Researcher: The target is a DinB-like domain-containing protein from Bacteria candidate phyla.

Target sequence: MIASARGFADYFDGVRRRTVGFFRAIPAERIDWAPKAGEYTCGDIVRHVTATERMFVGAVVDGRWQYGGHDRALAPTREAALADLDAVHAECGARLRALGDAALADTRPALEQGAAPVRAWRLLLAMVEHEVHHRSQLASYLTWMGLEAPDIFGLGVEDVERLTASTAGRTA

Starting minibinder: SEEEIKELKKLAFAVEQKIEELWKEYFESGIHSFEIFAKIIKYLGILDAIEDAIEKLEDEEAQ

Modelled complex:
Amino acid sequence: MIASARGFADYFDGVRRRTVGFFRAIPAERIDWAPKAGEYTCGDIVRHVTATERMFVGAVVDGRWQYGGHDRALAPTREAALADLDAVHAECGARLRALGDAALADTRPALEQGAAPVRAWRLLLAMVEHEVHHRSQLASYLTWMGLEAPDIFGLGVEDVERLTASTAGRTA
Amino acid sequence: SEEEIKELKKLAFAVEQKIEELWKEYFESGIHSFEIFAKIIKYLGILDAIEDAIEKLEDEEAQ
């Protein structure tokens, strides 16, 4: 259970910074690239993450589910999509920080009529999981385009092995 | 009872596994189905209900 709205918002800022690292690696001229017809383009992924943050935070704060879509026309360039992502994140972060900690344990309506209500903190964790999955999807796209992707959590396996191998003998 | 708590914990684990399967289906389809997403949210609510029941029974057992 998440017990601090400010604590979550600070944590999610870190998640978002790592996500932005992947999105900035998209070449501007490849914003409409997809691995095959019918799959999300790079731009669709960025717009989708923006729309789902607004959707999840809206469900938590307002108790209503709304998905604004990810149509190319909403933000057709990498620059426009990144600017929208940043503006929405700032707005959503302010709303979460204004949320009382007790509200995290309160329930919100589910999407399906008649389904059991869901605690707000569960929806916040679902938002994080969803974003990390889309970050991984984009990492695959970057690789398929012949580009080097950032590490999903900011560290690669080699970094972890190096850091953990040195902990017993730290001298610095 | 301890047996009820044990059975509810097994059910919670099964629900968590179903949620993981639904996330995988959601992302692997390439379609990002609203229907699958709605199921994920539904099962999150079911998981909350199970965990609330476990907590209530554990509190009663602790008396």
């Amino acid at each position: 259970m998440i017990a601090s709205a400010r604590g979550f918002a600070d944590y999610f800022d870190g998640v978002r910074r790592r996500t932005v690292g992947f999105f900035r690696a998209i070449p501007a001229e490849r914003i409409d690239w997809a691995p095959k017809a019918g799959e999300y383009t790079c731009g669709d992924i960025v717009r989708h993450v923006t729309a789902t943050e607004r959707m999840f935070v809206g469900a938590v704060v307002d108790g209503r589910w709304q998905y604004g879509g990810h149509d190319r026309a909403l933000a057709p360039t990498r620059e426009a999509a990144l600017a929208d992502l940043d503006a929405v994140h700032a707005e959503c972060g302010a709303r979460l920080r204004a949320l009382g900690d007790a509200a995290l344990a309160d329930t919100r309506p589910a999407l399906e009529q008649g389904a059991a209500p869901v605690r707000a903190w569960r929806l916040l964790l679902a938002m994080v999981e969803h974003e990390v999955h889309h970050r991984s999807q984009l990492a695959s796209y970057l690789t398929w385009m012949g580009l080097e992707a950032p590490d999903i959590f900011g560290l690669g396996v080699e970094d972890v092995e190096r850091l953990t191998a040195s902990t017993a003998g730290r001298t610095a | 009872s301890e047996e009820e708590i044990k059975e509810l914990k097994k059910l919670a684990f099964a629900v968590e596994q179903k949620i993981e399967e639904l996330w995988k289906e959601y992302f692997e389809s390439g379609i990002h189905s609203f229907e699958i997403f709605a199921k994920i949210i539904k099962y999150l609510g079911i998981l909350d209900a199970i965990e609330d029941a476990i907590e209530k029974l554990e509190d009663e057992e602790a008396q």

Modeller: However plausible they look, the structures and binding effects here are all computed, not measured.

Researcher: Is the binder edit L47I bad news for binding?

Modeller: No, the prediction is about neutral, so the parent sequence stays. Leucine and isoleucine both rest against target R122 from the binder's second helix, and moving the branch seems to matter little.

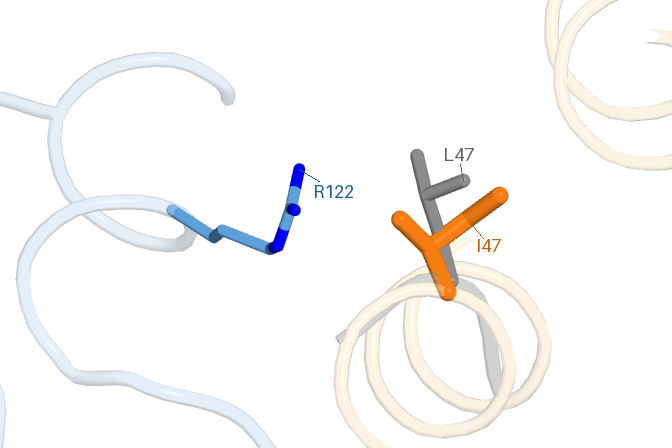
L47I beside target R122, with the old side chain gray, the new one orange and target residues blue. Each close-up shows one of several predicted models, with close polar atoms joined by dashes; only those that persist from model to model count as bonds in the text.

Researcher: Does the binder bind the target better with K42T?

Modeller: Yes, predicted binding is better, and K42T joins the parent sequence. Threonine keeps this second-helix position against target A115 and adds a hydrogen bond to E112. Its short side chain may place a polar group more precisely than flexible lysine does.

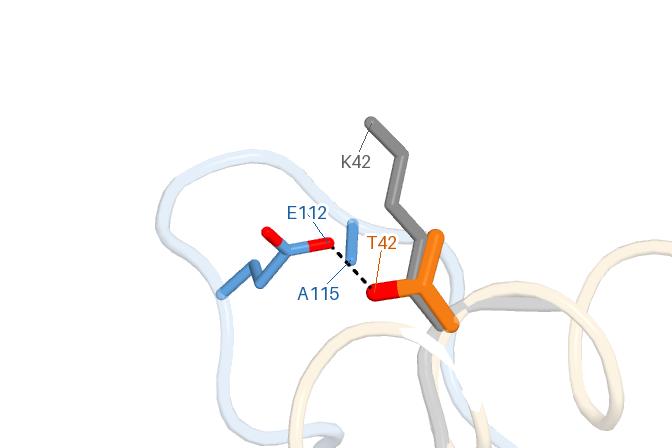
K42T with target E112 and A115.

Researcher: How does binding shift, if at all, with L44M?

Modeller: It shifts upward in the prediction, so L44M is carried forward. Leucine in the second helix meets target R122, while methionine also reaches V118 and A126. The longer, flexible chain probably fits this patch better, although binder W23 loses its contact with target A126 and its hydrogen bond to E129.

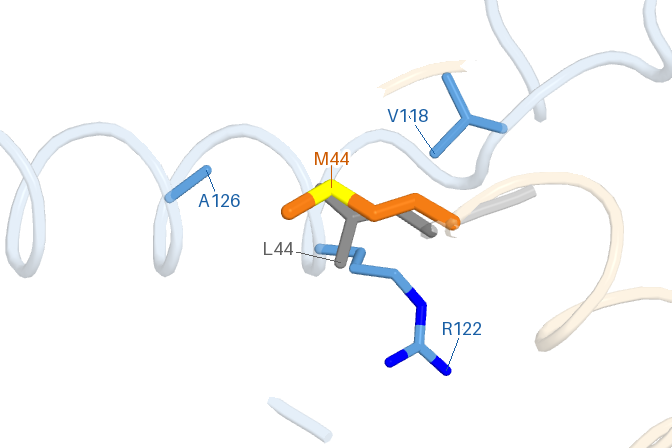
L44M with target V118, R122 and A126.

Researcher: Frankly, does K39Y hurt binding?

Modeller: Yes, predicted binding suffers badly, and the edit is dropped. Lysine in the second helix only grazes target E112, whereas tyrosine lies against it. The contacts don't explain the loss, though removing a positive charge near glutamate may contribute.

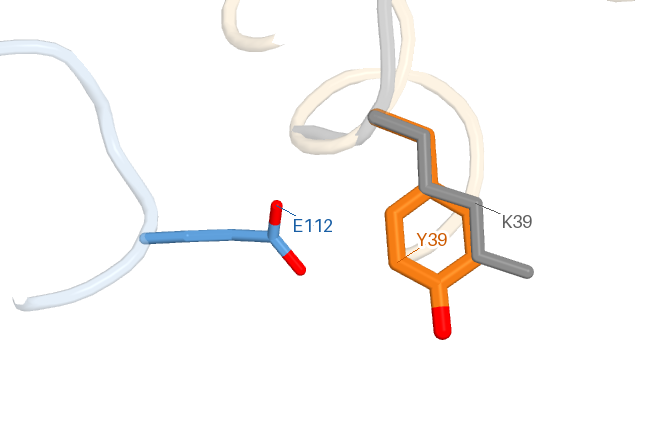
K39Y beside target E112.

Researcher: Is binding better with G45Q?

Modeller: No, it is predicted to be far worse, so glycine stays. It sits in the second helix, just brushing target loop residues A116, P117 and V118. The glutamine candidate cannot be placed reliably on the target, perhaps because that loop leaves little room for a side chain.

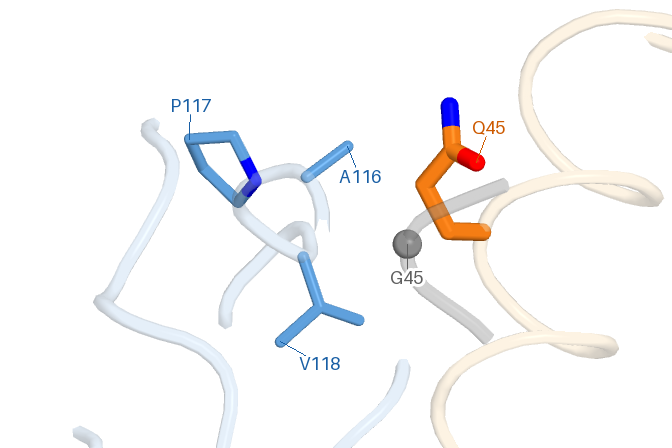
G45Q with target A116, P117 and V118.

Researcher: Can you tell me how binding responds to H32F?

Modeller: Predicted binding rises, and H32F enters the parent sequence. Histidine, in the loop between the binder's helices, touches target Y40 and H134. Phenylalanine instead lies against target H48 and Y67, while its backbone hydrogen-bonds to Y40. The nonpolar ring seems to suit these aromatic neighbours.

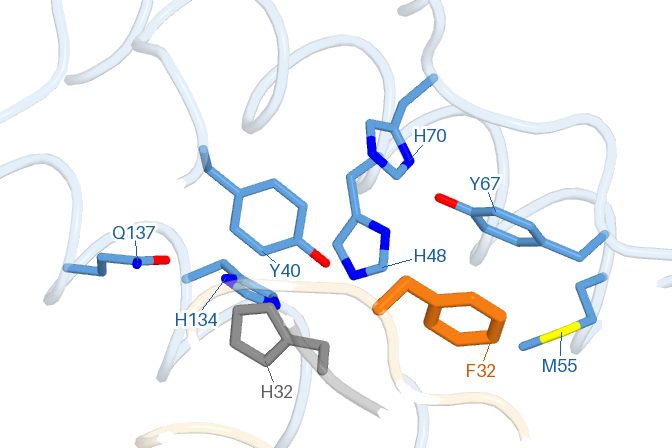
H32F with nearby target residues, including Y40, H48, Y67 and H134.

Researcher: Is M44K bad news?

Modeller: Yes, modelled binding falls steeply, so methionine stays. Lysine still touches target R122 and A126 and forms a salt bridge with E129, but loses V118. Binder I41 also gains contact with target L123. Those additions apparently cannot repay the cost of putting a charge into a partly nonpolar site beside an arginine.

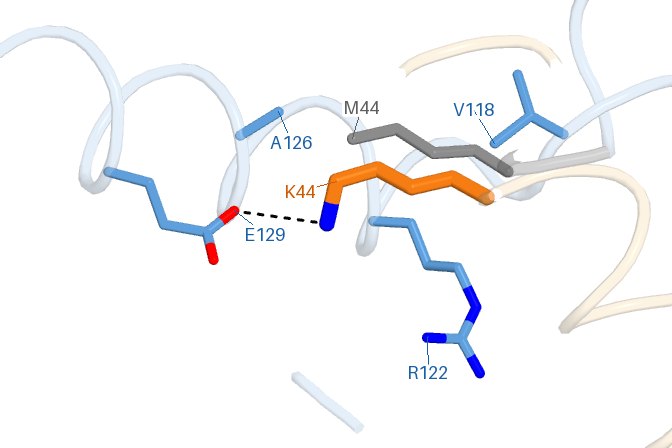
M44K with target V118, R122, A126 and E129.

Researcher: Does the binder hold the target better with F37M?

Modeller: No, predicted binding is worse, and the edit is set aside. From the second helix, phenylalanine nestles among target M55, F56, W65 and L111. Methionine keeps only M55 and F56, though binder I41 picks up target L123. A broad ring probably fills this hydrophobic pocket better than a slender chain.

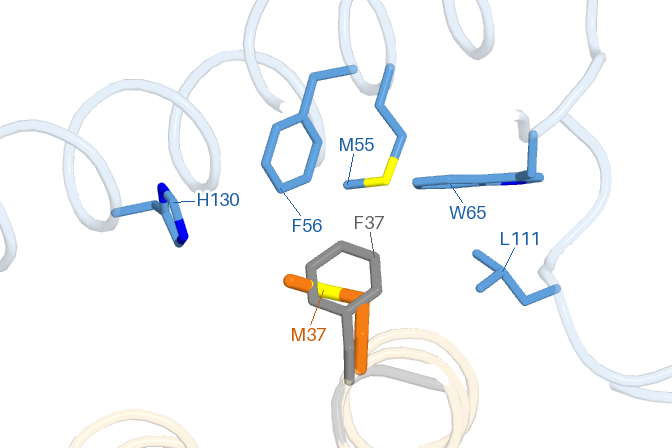
F37M with target M55, F56, W65, L111 and H130.

Researcher: Which way, if any, does binding move with F37A?

Modeller: Sharply downward in the prediction, so phenylalanine remains. Alanine makes no lasting contact with the pocket, although binder I41 again reaches target L123. The order of phenylalanine, methionine, then alanine suggests that filling this space matters.

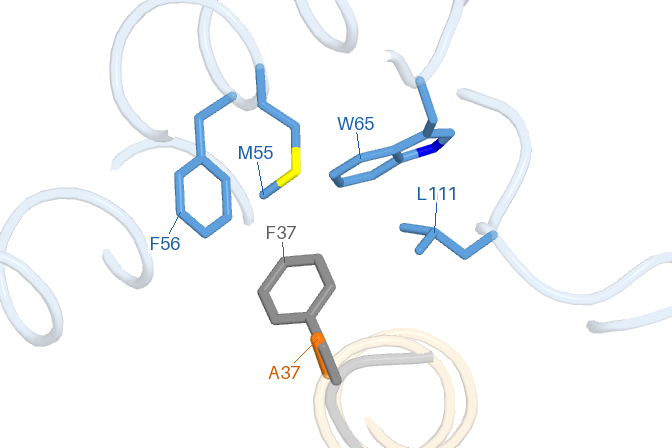
F37A with target M55, F56, W65 and L111.

Researcher: Plainly, is F27E bad for binding?

Modeller: Yes, binding is expected to suffer greatly, and the edit is not kept. This first-helix phenylalanine spans target H130, H133 and H134, but glutamate touches only H133. Binder W23 regains target A126 and E129, including the hydrogen bond to E129, while binder I41 loses target L111. A carboxylate seems a poor substitute for a ring against these histidines.

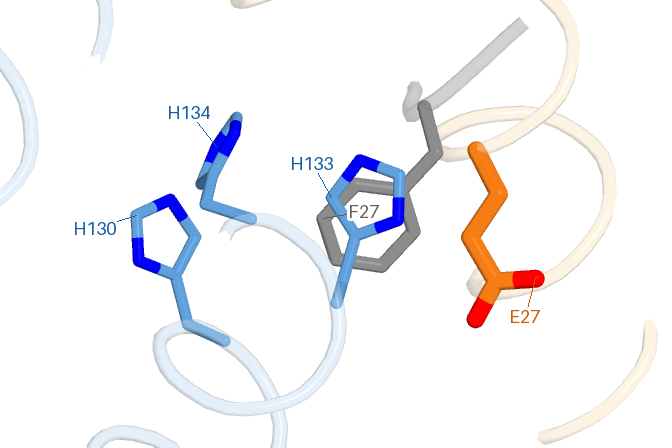
F27E with target H130, H133 and H134.

Researcher: Does F32D+D48E bind better?

Modeller: No, far worse by prediction, and neither edit is kept. In the parent sequence, F32 meets the target's aromatic patch, while D48 in the second helix hydrogen-bonds to the backbone of target R119 and forms a salt bridge with R122. This candidate has no dependable bound structure. Losing the ring or lengthening the acid could be responsible, but their effects cannot be separated.

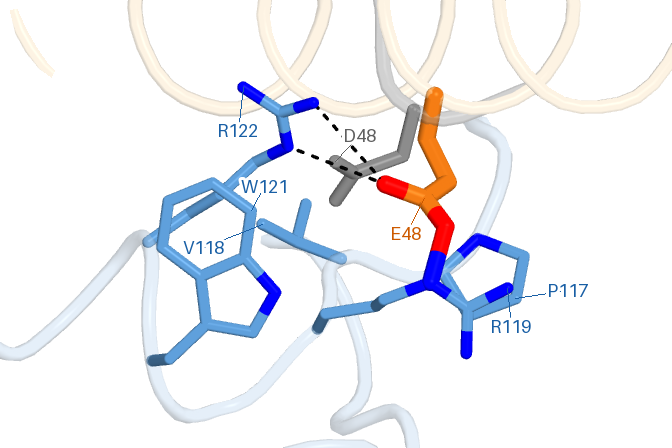
D48E with target P117, V118, R119, W121 and R122.

Researcher: How does binding change, if at all, with F32A+G45V?

Modeller: It drops heavily in the prediction, so the parent sequence stands. How this candidate would sit on the target is uncertain. Alanine removes the ring that meets target H48 and Y67, and valine may crowd the target loop around P117. Either or both could matter.

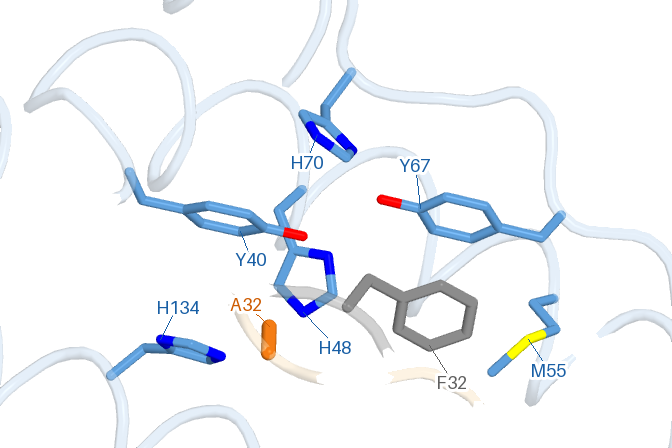
F32A with nearby target residues, including Y40, H48 and Y67.

Researcher: Does I41L spell trouble for binding?

Modeller: Yes, predicted binding is much weaker, so isoleucine stays. From the second helix it touches target W65, A110 and L111, whereas leucine misses A110. Branching close to the backbone may give a better fit, though so small a contact change hardly explains so large a loss.

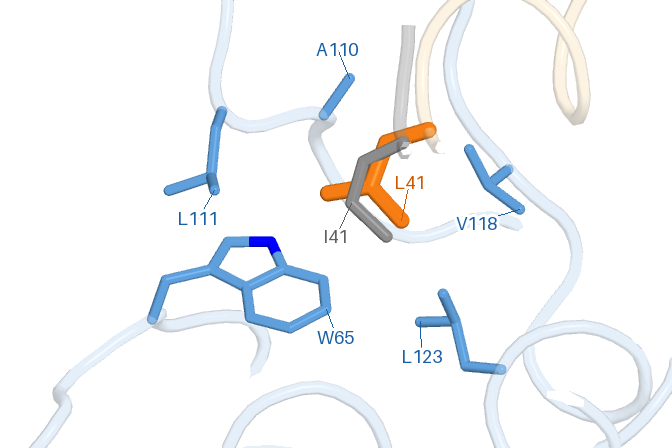
I41L with target W65, A110, L111, V118 and L123.

Researcher: Is the target bound better with F27A+D52I?

Modeller: No, computed binding is worse, and both edits are dropped. Alanine only skims target H133, giving up the ring's spread across the histidines. In the second helix, isoleucine still touches target R119 but loses aspartate's salt bridge. Elsewhere, binder Y26 gains contact with target H133 and a hydrogen bond to H134, and binder I31 settles against target Y40. These may cushion the loss, which cannot be assigned to either edit alone.

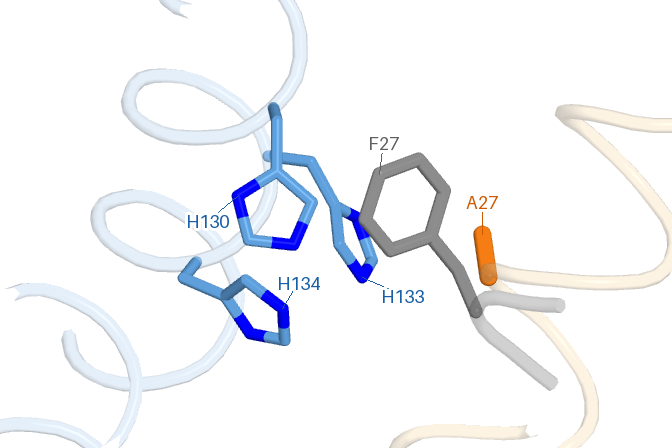
F27A with target H130, H133 and H134.

Researcher: Could you tell me whether binding shifts with A38E?

Modeller: It hardly shifts in the prediction, so alanine stays. Glutamate keeps this second-helix position against target L111 and also touches E112, while binder T42 loses target A115. The gain and loss may roughly cancel.

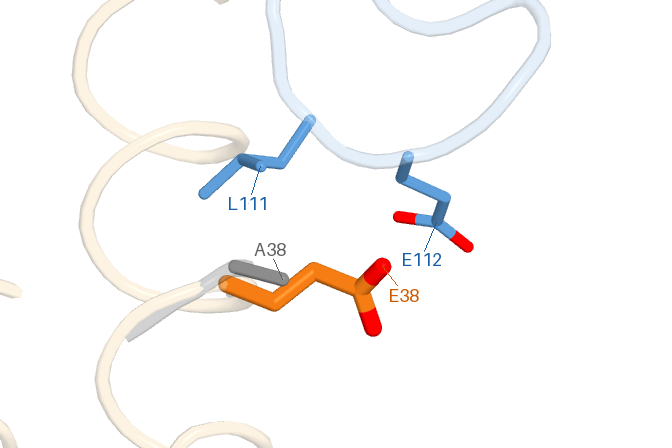
A38E with target L111 and E112.

Researcher: Is G30Q+I31T bad news for binding?

Modeller: No, good news: predicted binding rises, and both loop edits join the parent sequence. Binder G30 makes a backbone-to-backbone hydrogen bond with target Y40. Glutamine also bonds to that backbone, while leaning on target E39 and hydrogen-bonding to Q137. Binder I31 only brushes target G38 and Y40, whereas threonine's backbone hydrogen-bonds to Y40. This polar network plausibly anchors the loop, though neither edit can take the credit alone.

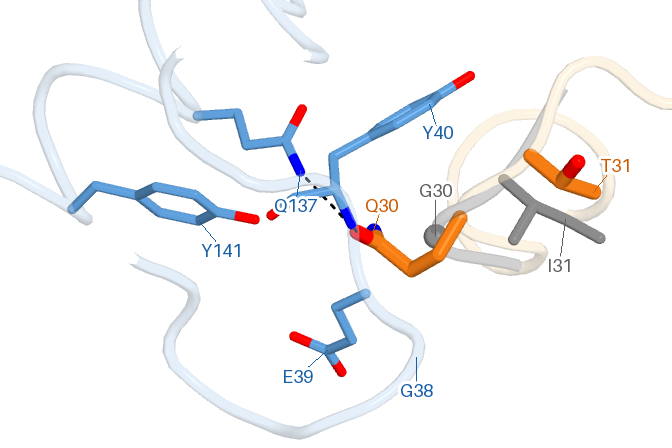
G30Q+I31T with target G38, E39, Y40, Q137 and Y141.

Researcher: Which design comes out best overall?

Modeller: The one carrying G30Q+I31T+H32F+K42T+L44M. It is predicted to bind far better than the starting design, with a confidently modelled interface.

Final sequence: SEEEIKELKKLAFAVEQKIEELWKEYFESQTFSFEIFAKIITYMGILDAIEDAIEKLEDEEAQ

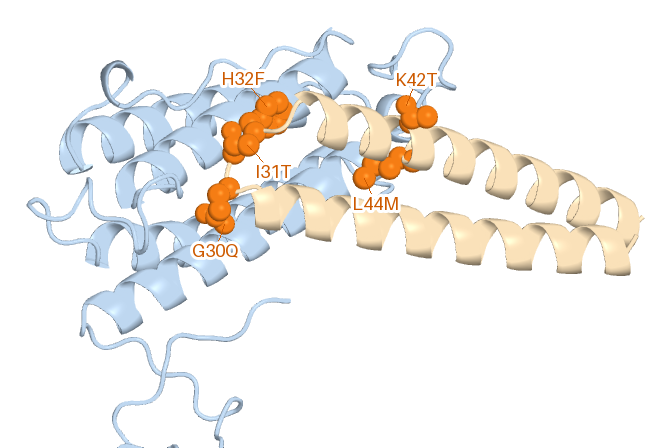
The final complex, with the target pale blue, the binder pale orange and side chains that differ from the start as orange spheres.

Researcher: What does this target want from a binder?

Modeller: The predictions favor a closely fitted nonpolar core. That means aromatic rings at binder position 27 against target H130, H133 and H134, at 32 against target H48, M55 and Y67, and at 37 in the target pocket around F56 and W65. Isoleucine is preferred at binder position 41, and flexible, uncharged methionine at 44.

Around that core, they favor hydrogen bonds: binder T42 to target E112, and binder Q30 and T31 together to target Y40, with Q30 also reaching target Q137. Binder Y26 bonds to target H48 and H130, and the binder's acidic D48, E51 and D52 pair with target R119 and R122, although no candidate isolates their contributions.

Binder positions 38 and 47 tolerate the edits tried. The predictions argue against glutamate at 27, smaller side chains at 37, tyrosine at 39, leucine at 41 and lysine at 44, and they favor leaving glycine at 45, where the target's loop passes close by.